# Antibody Fv designs against a NusA N-terminal domain-containing protein

Target, from the Terrabacteria group: MDIDLSILRMLGREKEIKFEVLVEAIEQALLNAYLKTPGAYDQARAVVDRKTGHVVVWATEFDNDDNAIGEFEDT

Starting Fv, with heavy (HC) and light (LC) chains each numbered sequentially: VH: EVQLVESGGGLVQPGGSLRLSCAASGFTISDYYMHWVRQAPGKGLEWVASIDDDGSYTYYADSVKGRFTISADTSKNTAYLQMNSLRAEDTAVYYCARQPPAYYGYSSGRDIYWGQGTLVTVSS VL: DIQMTQSPSSLSASVGDRVTITCRASQSTSKPVAWYQQKPGKAPKLLIYSTYFLQSGVPSRFSGSRSGTDFTLTISSLQPEDFATYYCQQESVAFWTFGQGTKVEIK

Co-folded model of the target and the binder:
Amino acid sequence: MDIDLSILRMLGREKEIKFEVLVEAIEQALLNAYLKTPGAYDQARAVVDRKTGHVVVWATEFDNDDNAIGEFEDT
Amino acid sequence: EVQLVESGGGLVQPGGSLRLSCAASGFTISDYYMHWVRQAPGKGLEWVASIDDDGSYTYYADSVKGRFTISADTSKNTAYLQMNSLRAEDTAVYYCARQPPAYYGYSSGRDIYWGQGTLVTVSS
Amino acid sequence: DIQMTQSPSSLSASVGDRVTITCRASQSTSKPVAWYQQKPGKAPKLLIYSTYFLQSGVPSRFSGSRSGTDFTLTISSLQPEDFATYYCQQESVAFWTFGQGTKVEIK
Repeated sequence: MDIDLSILRMLGREKEIKFEVLVEAIEQALLNAYLKTPGAYDQARAVVDRKTGHVVVWATEFDNDDNAIGEFEDT
Repeated sequence: EVQLVESGGGLVQPGGSLRLSCAASGFTISDYYMHWVRQAPGKGLEWVASIDDDGSYTYYADSVKGRFTISADTSKNTAYLQMNSLRAEDTAVYYCARQPPAYYGYSSGRDIYWGQGTLVTVSS
Repeated sequence: DIQMTQSPSSLSASVGDRVTITCRASQSTSKPVAWYQQKPGKAPKLLIYSTYFLQSGVPSRFSGSRSGTDFTLTISSLQPEDFATYYCQQESVAFWTFGQGTKVEIK
């Protein structure tokens, strides 16, 4: 599940769109898609690694009293 | 020890120019995004500009676009803010800050580090 | 482009009080929030990152939470050193957006 960063950098140059604008839009789209899947965690964030293009969704873990205690990768 | 030391602030007339420096030690600026944030007297924090870790992209708040230029010199381990066409509303303390790029398994918000600021006064 | 609307703009409290500060994002489902403390003449100090988590060295009386687009900083029992101004920030690498700030004053 890797985004091709070299294609994004080339597209950004051709369309005069800043790289972080493109990456953050992709992260938002990935999160929106994730939240529609069965079993998706409500408190999640999508991250594209700016070096590798690897995509991960981090979900927040809560204890029995609804305190956040950590984050975990949701595959 | 990580340090960011801003310098170059001072009194300048409207329409004038000033260059701020953010000298980094304890880390290499080419591994980080660098930011400038300002705070007018008695006011809140306002983001001004950012430069990515390899200097390929720069980002500006609308209030400074066309007047300010962020840059970095890796040989001096220093970021800069060139401020032209200064106005009274640009009077503020200017902070620099570093932020790591987002990485798999890493929160880039956790490791933001701020300098101590330099005062710019734009007045006749 | 996300706007962060912070409330209240100021509050007065006594030592030992529970203090709650709210920051509302105009939109955002992918970006967590950081919370900063700032004292006069000092740079902002990170308290909370990724909406929920304490930065190293920050007392456990500070906590962060979220409900939809509302992000909250809570101080469970206010201490004398907590009288300061607090800012929320949308966590991004390119387009930092701060709330307007909340000044916490001694009653």

All structures and binding outcomes here are computed predictions, not assay measurements.

## HC Tyr103 to Gly, LC Thr29 to Ser

The predicted grip of this variant neither tightens nor loosens relative to the starting design, which remains the reference. In CDR-H3, Tyr103 packs against target Asp49, whereas glycine only grazes it, so the ring seems dispensable. In CDR-L1, threonine and serine both just brush target Gln28.

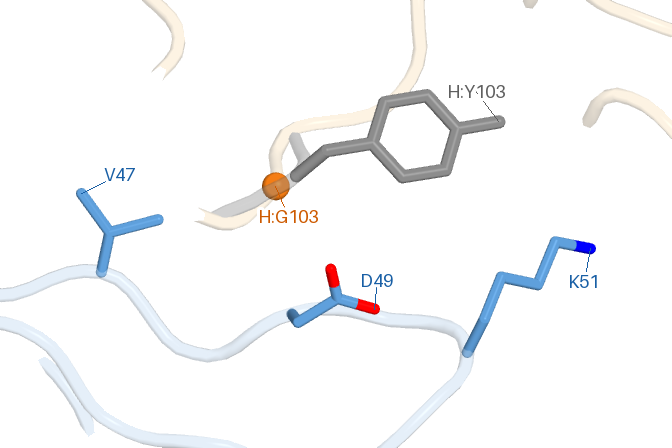
HC Tyr103 (gray) to Gly (orange), with target Val47, Asp49 and Lys51 in blue. Only one of the repeated predictions is pictured each time, with dashes for its possible hydrogen bonds; some don't hold up in repeat predictions, and the text doesn't count them.

## HC Tyr104 to Arg, HC Ser107 to Pro, LC Phe53 to Tyr

With these substitutions, the binder is expected to underperform the reference. Arg104 gains contacts that tyrosine lacks, including a salt bridge to target Glu73, while Pro107 makes little contact. In CDR-L2, Tyr53 hydrogen-bonds to the target's Glu71 backbone but keeps only Gly70 of phenylalanine's packing along Ala68 to Glu71. Hydrogen bonds to target Gln28 and Gln43 also vanish, and the losses may outweigh the gains.

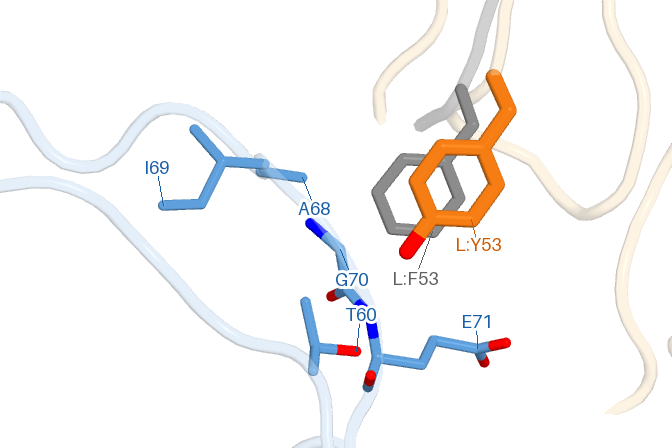
LC Phe53 to Tyr, beside target Ala68 through Glu71.

## LC Val93 to Tyr, LC Ala94 to Val

This CDR-L3 pair is a probable wash in the model, so the reference stays. Both positions pack against target Glu20 before and after, and the longer Tyr93 also reaches Arg50, while LC Ser30 loses its bond to target Gln28. Extra bulk appears tolerated but unrewarded.

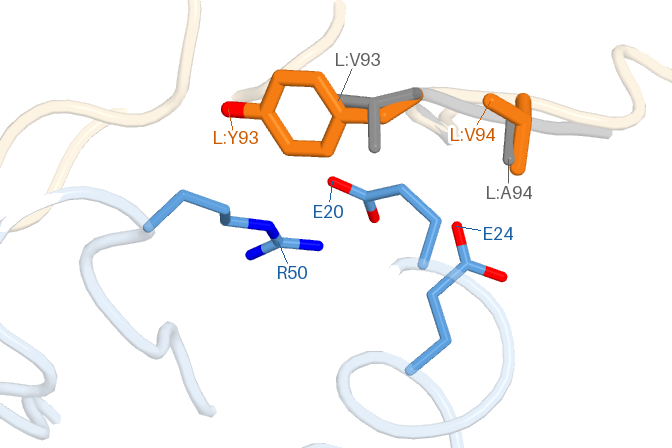
LC Val93 to Tyr and Ala94 to Val, with target Glu20, Glu24 and Arg50.

## HC Tyr59 to Phe, HC Gly105 to Tyr

This variant's predicted binding falls short of the reference. In CDR-H2, Tyr59 packs against target Lys18 and Glu20 and hydrogen-bonds to the Glu20 backbone. Phenylalanine, lacking the hydroxyl, holds none of these contacts, and packing on target Phe19 and Val21 goes too. Tyr105 only skims the target. The hydroxyl may anchor this patch, though the pair does not isolate it.

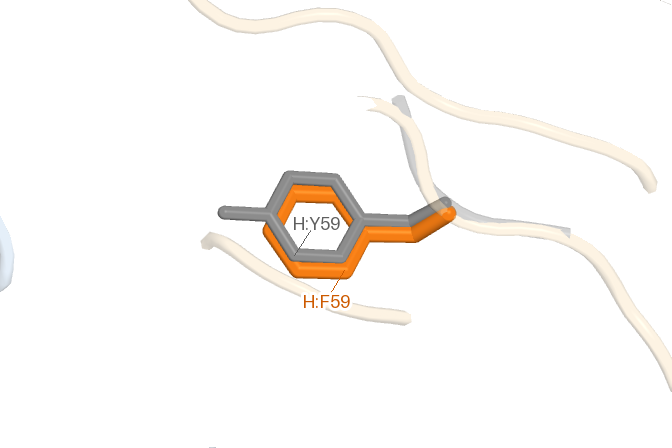
HC Tyr59 to Phe, with the old binder overlaid on the new pose.

## HC Tyr104 to Leu, LC Thr29 to Ile, LC Pro32 to Trp

The modelled grip of this variant loosens sharply, and no reliable bound structure emerges. In the reference, Tyr104 and Thr29 make little contact, but Pro32 in CDR-L1 rests against target Arg45. A bulky tryptophan could crowd that spot or reshape the loop, although there are no new contacts to test the idea against.

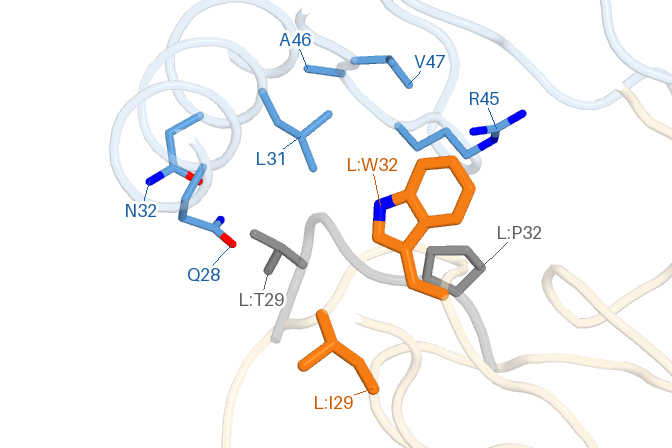
LC Pro32 to Trp and Thr29 to Ile, overlaid on the earlier pose near target Gln28 and Arg45.

## HC Ala102 to Tyr, LC Thr29 to Gln

Carrying this pair, the binder is expected to track the reference closely and does not replace it. Where alanine barely reaches the target, Tyr102 takes over packing on Asp49, and HC Tyr103 moves to target Arg45. Gln29 and neighboring LC Ser30 lose touch with target Gln28. The contacts seem mostly redistributed.

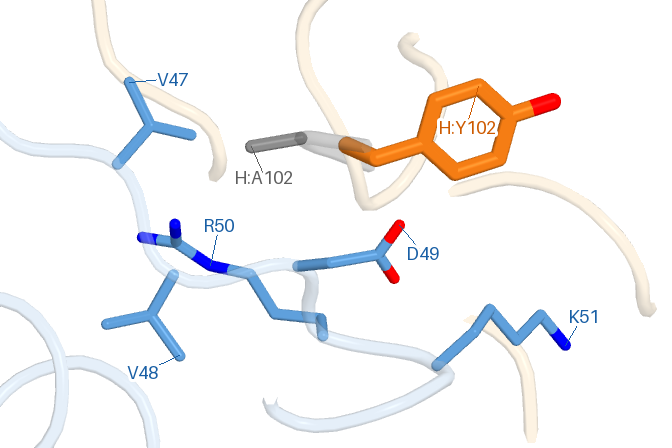
HC Ala102 to Tyr, with target Val47 through Lys51.

## HC Tyr104 to Lys, LC Ala94 to Asn

These substitutions are a probable impairment in the model, which cannot place the variant with confidence. Tyr104 has no stable contact to lose, while Ala94 packs against target Glu20. Polar asparagine may suit that contact less than alanine or valine, but the cause is unresolved.

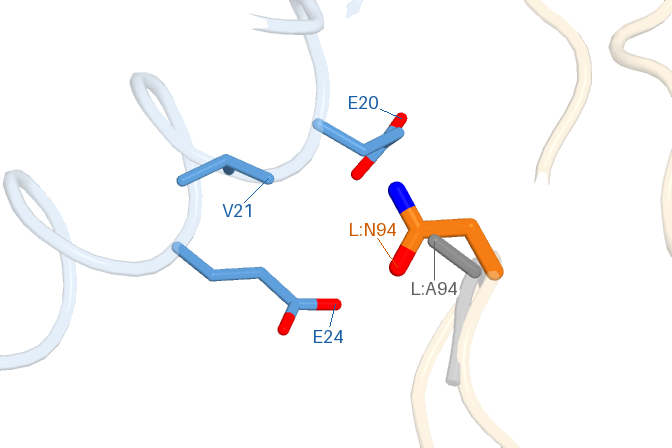
LC Ala94 to Asn, overlaid on the earlier pose near target Glu20, Val21 and Glu24.

## HC Pro100 to Asp, HC Tyr106 to Gly

This variant's predicted binding outperforms the reference, and it becomes the new reference. Neither CDR-H3 position holds the target firmly before or after, though Gly106 grazes Arg45, Trp58 and Glu71. Target Lys51 trades a salt bridge with HC Asp53 for a hydrogen bond to the HC Asp31 backbone, and LC Ser50 bonds to target Glu71. Removing a rigid proline and a large ring may let the loop settle differently, although HC Arg110 now lies near the like-charged target Arg45.

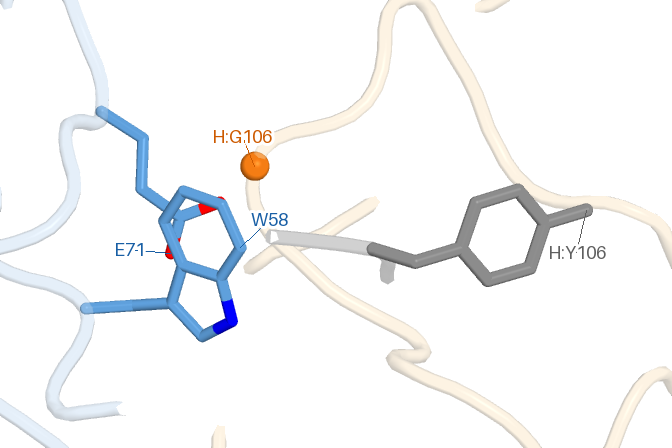
HC Tyr106 to Gly near target Trp58 and Glu71, with the old binder overlaid on the new pose.

## HC Ala102 to Gly, HC Tyr104 to Thr, LC Ser92 to Thr

The predicted grip of this variant tightens, and all three substitutions carry forward. Tyr104 only skims the target, whereas Thr104 packs against Val47 and Asp49 and bonds through its backbone to Trp58. A short, branched side chain plausibly lets the loop lie closer to these strands. Gly102, like alanine, makes little contact, but adjacent HC Pro101 gains a backbone bond to target Arg50.

Thr92 gives up serine's hydrogen bond to target Glu24, and the salt bridge from LC Lys31 moves from Glu24 to Glu27. HC Arg110 also leaves target Arg45. No one substitution can take the credit.

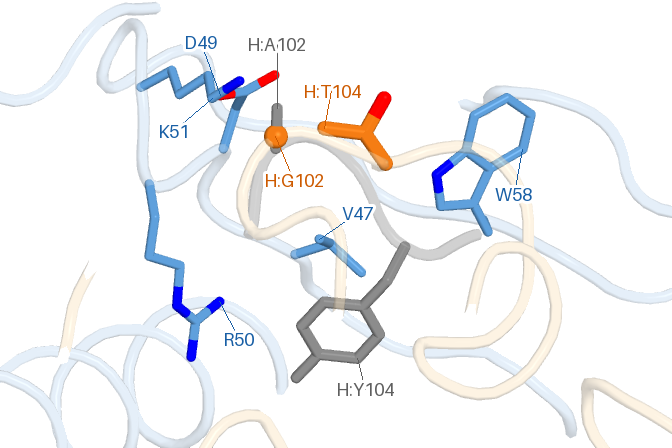
HC Tyr104 to Thr and Ala102 to Gly near target Val47, Asp49 and Trp58, with the old binder overlaid on the new pose.

## HC Gln99 to Phe, HC Arg110 to Tyr

With this pair, the binder is expected to outbind the reference and takes its place. Neither CDR-H3 position has a lasting target contact before or after. Elsewhere, LC Tyr52 shifts from target Gln43, Thr60 and Phe62 onto Ile69 and Gly70. The new rings may support the loop from within, but the contacts do not explain the gain.

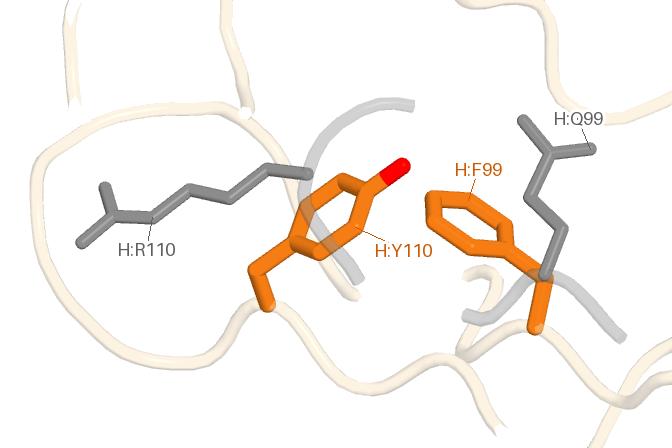
HC Gln99 to Phe and Arg110 to Tyr, with no target residue close enough to draw.

## HC Tyr59 to His, HC Thr104 to Ser

The model marks this pair as a probable impairment. The shorter His59 still packs against target Lys18 but loses Glu20. Ser104 keeps the backbone bond to target Trp58 yet loses threonine's packing on Val47, Asp49 and Val56, suggesting that the methyl group matters. HC Asp52 and Tyr57 also release target Arg9.

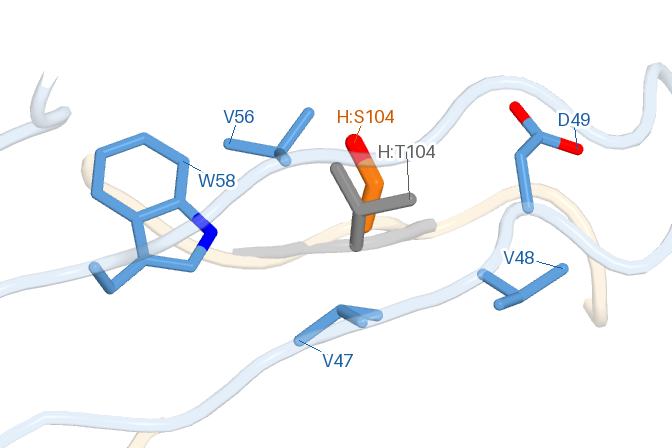
HC Thr104 to Ser, with target Val47, Asp49, Val56 and Trp58.

## HC Tyr59 to Ile, LC Phe95 to Tyr

This variant's computed binding trails the reference. Ile59 loses all of tyrosine's contacts with target Lys18 and Glu20. In CDR-L3, Phe95 packs against target Val21, whereas Tyr95 only brushes Glu24, perhaps because a hydroxyl fits poorly at that nonpolar contact.

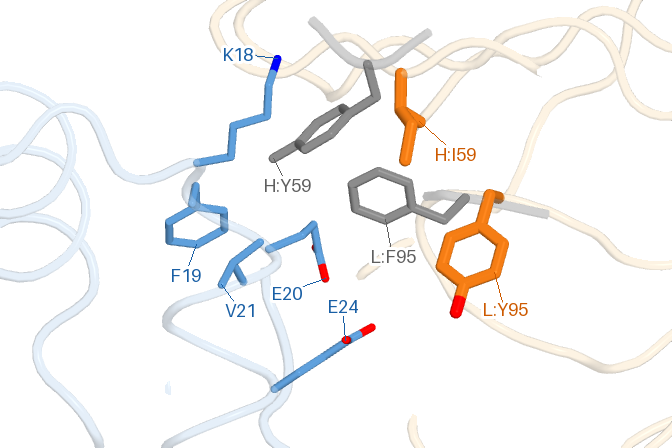
HC Tyr59 to Ile and LC Phe95 to Tyr, with target Lys18, Glu20, Val21 and Glu24.

## HC Tyr103 to Gly, HC Thr104 to Tyr, HC Tyr110 to Gln

The predicted grip of this variant loosens greatly. Gly103 gains a backbone bond to target Asp49, but Tyr104 retains only Val47, losing Asp49, Val56 and the bond to Trp58. Position 110 stays off the target, while LC Tyr52 returns to target Thr60 and Phe62. The ring at 104 probably fits poorly, though the other substitutions may contribute.

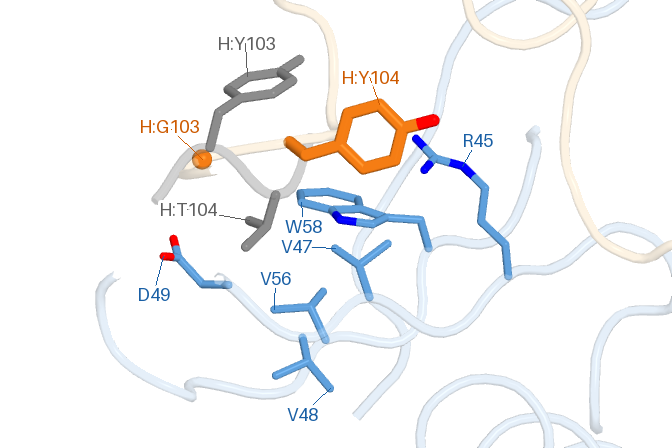
HC Thr104 to Tyr and Tyr103 to Gly, with target Val47, Asp49, Val56 and Trp58.

## HC Asp54 to Glu, HC Ser56 to Thr, HC Thr104 to Lys

With these substitutions, the binder is expected to underperform the reference. In CDR-H2, the longer Glu54 turns a glancing contact with target Arg9 into a salt bridge, while Thr56 loses a faint one with Arg13. Lys104 merely grazes target Trp58, and the new bridge apparently cannot make up for threonine's lost packing and backbone bond.

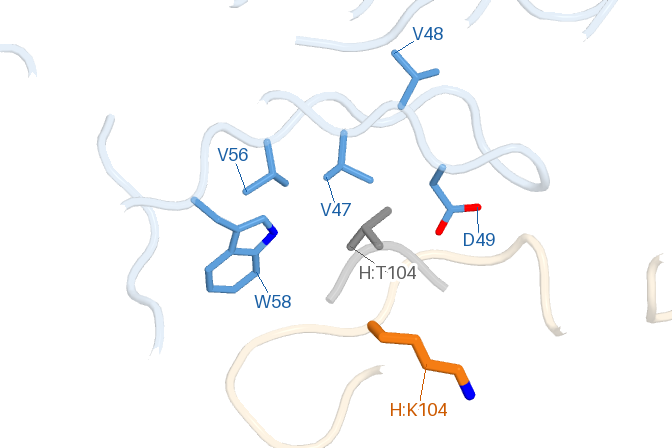
HC Thr104 to Lys, with target Val47, Asp49, Val56 and Trp58.

## HC Asp31 to Glu, HC Ser56 to Tyr, LC Tyr52 to Arg

This set is a probable impairment in the model. Glu31 in CDR-H1 preserves the backbone bond to target Lys51, and Tyr56 adds packing on Arg13. In CDR-L2, Arg52 exchanges tyrosine's packing along target Ala68 to Glu71 for a hydrogen bond to the Glu71 backbone. That strand seems to prefer a flat ring.

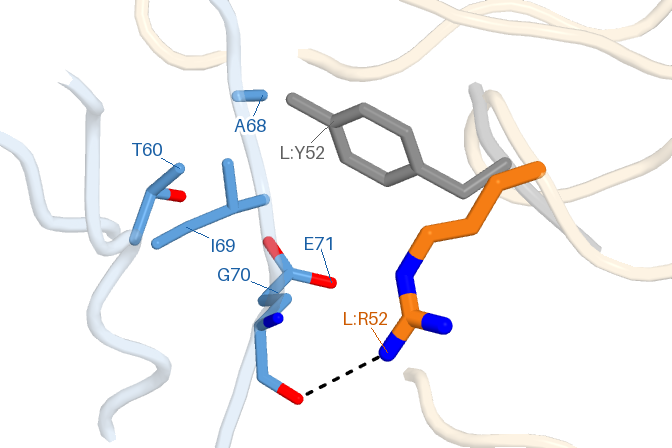
LC Tyr52 to Arg, beside target Ala68 through Glu71.

## HC Gly105 to Thr, LC Tyr52 to Ser

This variant's predicted binding is weaker than the reference's. Thr105, like glycine, makes little contact, while the small Ser52 leaves target Ala68 to Glu71 and hydrogen-bonds to Gln43. The binder shifts, and HC Asp52 and Asp53 lose their salt bridges to target Arg9. Either the missing ring or a stiffer CDR-H3 could be responsible.

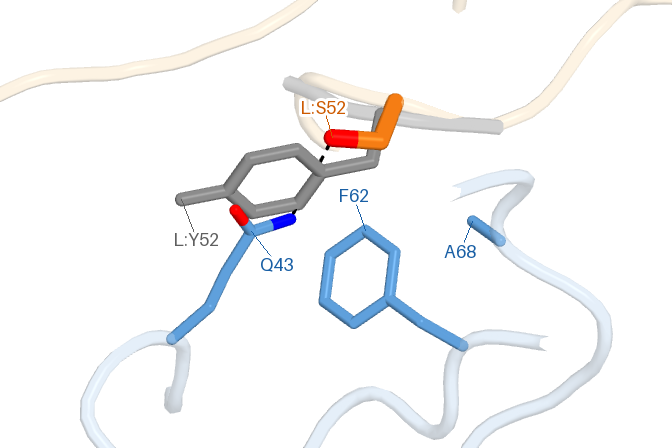
LC Tyr52 to Ser near target Gln43, Phe62 and Ala68, with the old binder overlaid on the new pose.

## The final design and what the target favors

The best design combines HC Phe99, Asp100, Gly102, Thr104, Gly106 and Tyr110 with LC Thr92. It is predicted to bind far better than the start, with a confidently modelled interface.

Final sequence: VH: EVQLVESGGGLVQPGGSLRLSCAASGFTISDYYMHWVRQAPGKGLEWVASIDDDGSYTYYADSVKGRFTISADTSKNTAYLQMNSLRAEDTAVYYCARFDPGYTGGSSGYDIYWGQGTLVTVSS VL: DIQMTQSPSSLSASVGDRVTITCRASQSTSKPVAWYQQKPGKAPKLLIYSTYFLQSGVPSRFSGSRSGTDFTLTISSLQPEDFATYYCQQETVAFWTFGQGTKVEIK

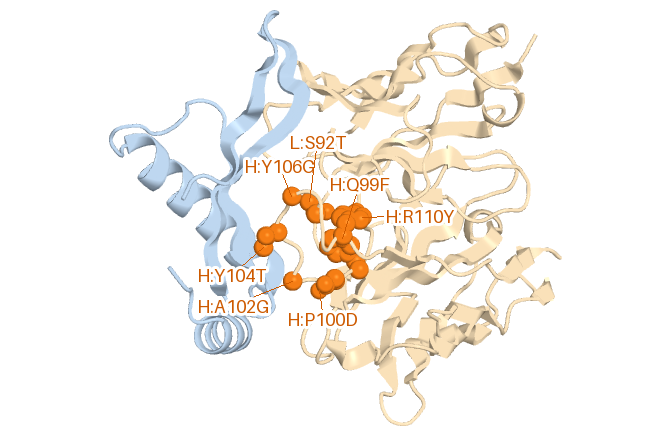
The final complex, with the target pale blue, the binder pale orange and substituted side chains as orange spheres.

The predictions favor a compact, branched threonine at HC 104 against target Val47, Asp49 and Val56, with its backbone bonded to Trp58. They favor tyrosine at HC 59 for target Lys18 and Glu20, tyrosine at LC 52 along Ala68 to Glu71, and phenylalanine at LC 95 on Val21. Complementary charges surround these contacts: HC Asp52 and Asp53 pair with target Arg9, HC Asp100 with Lys51, and LC Lys31 with Glu27.

Because the substitutions come in groups, individual roles remain inferences. The predictions disfavor long or bulky residues at HC 104, serine in place of that threonine, and replacing HC Tyr59 or LC Tyr52. Tryptophan at LC 32 is also suspect. An added salt bridge or hydrogen bond is not expected to help much when it comes with the loss of established packing.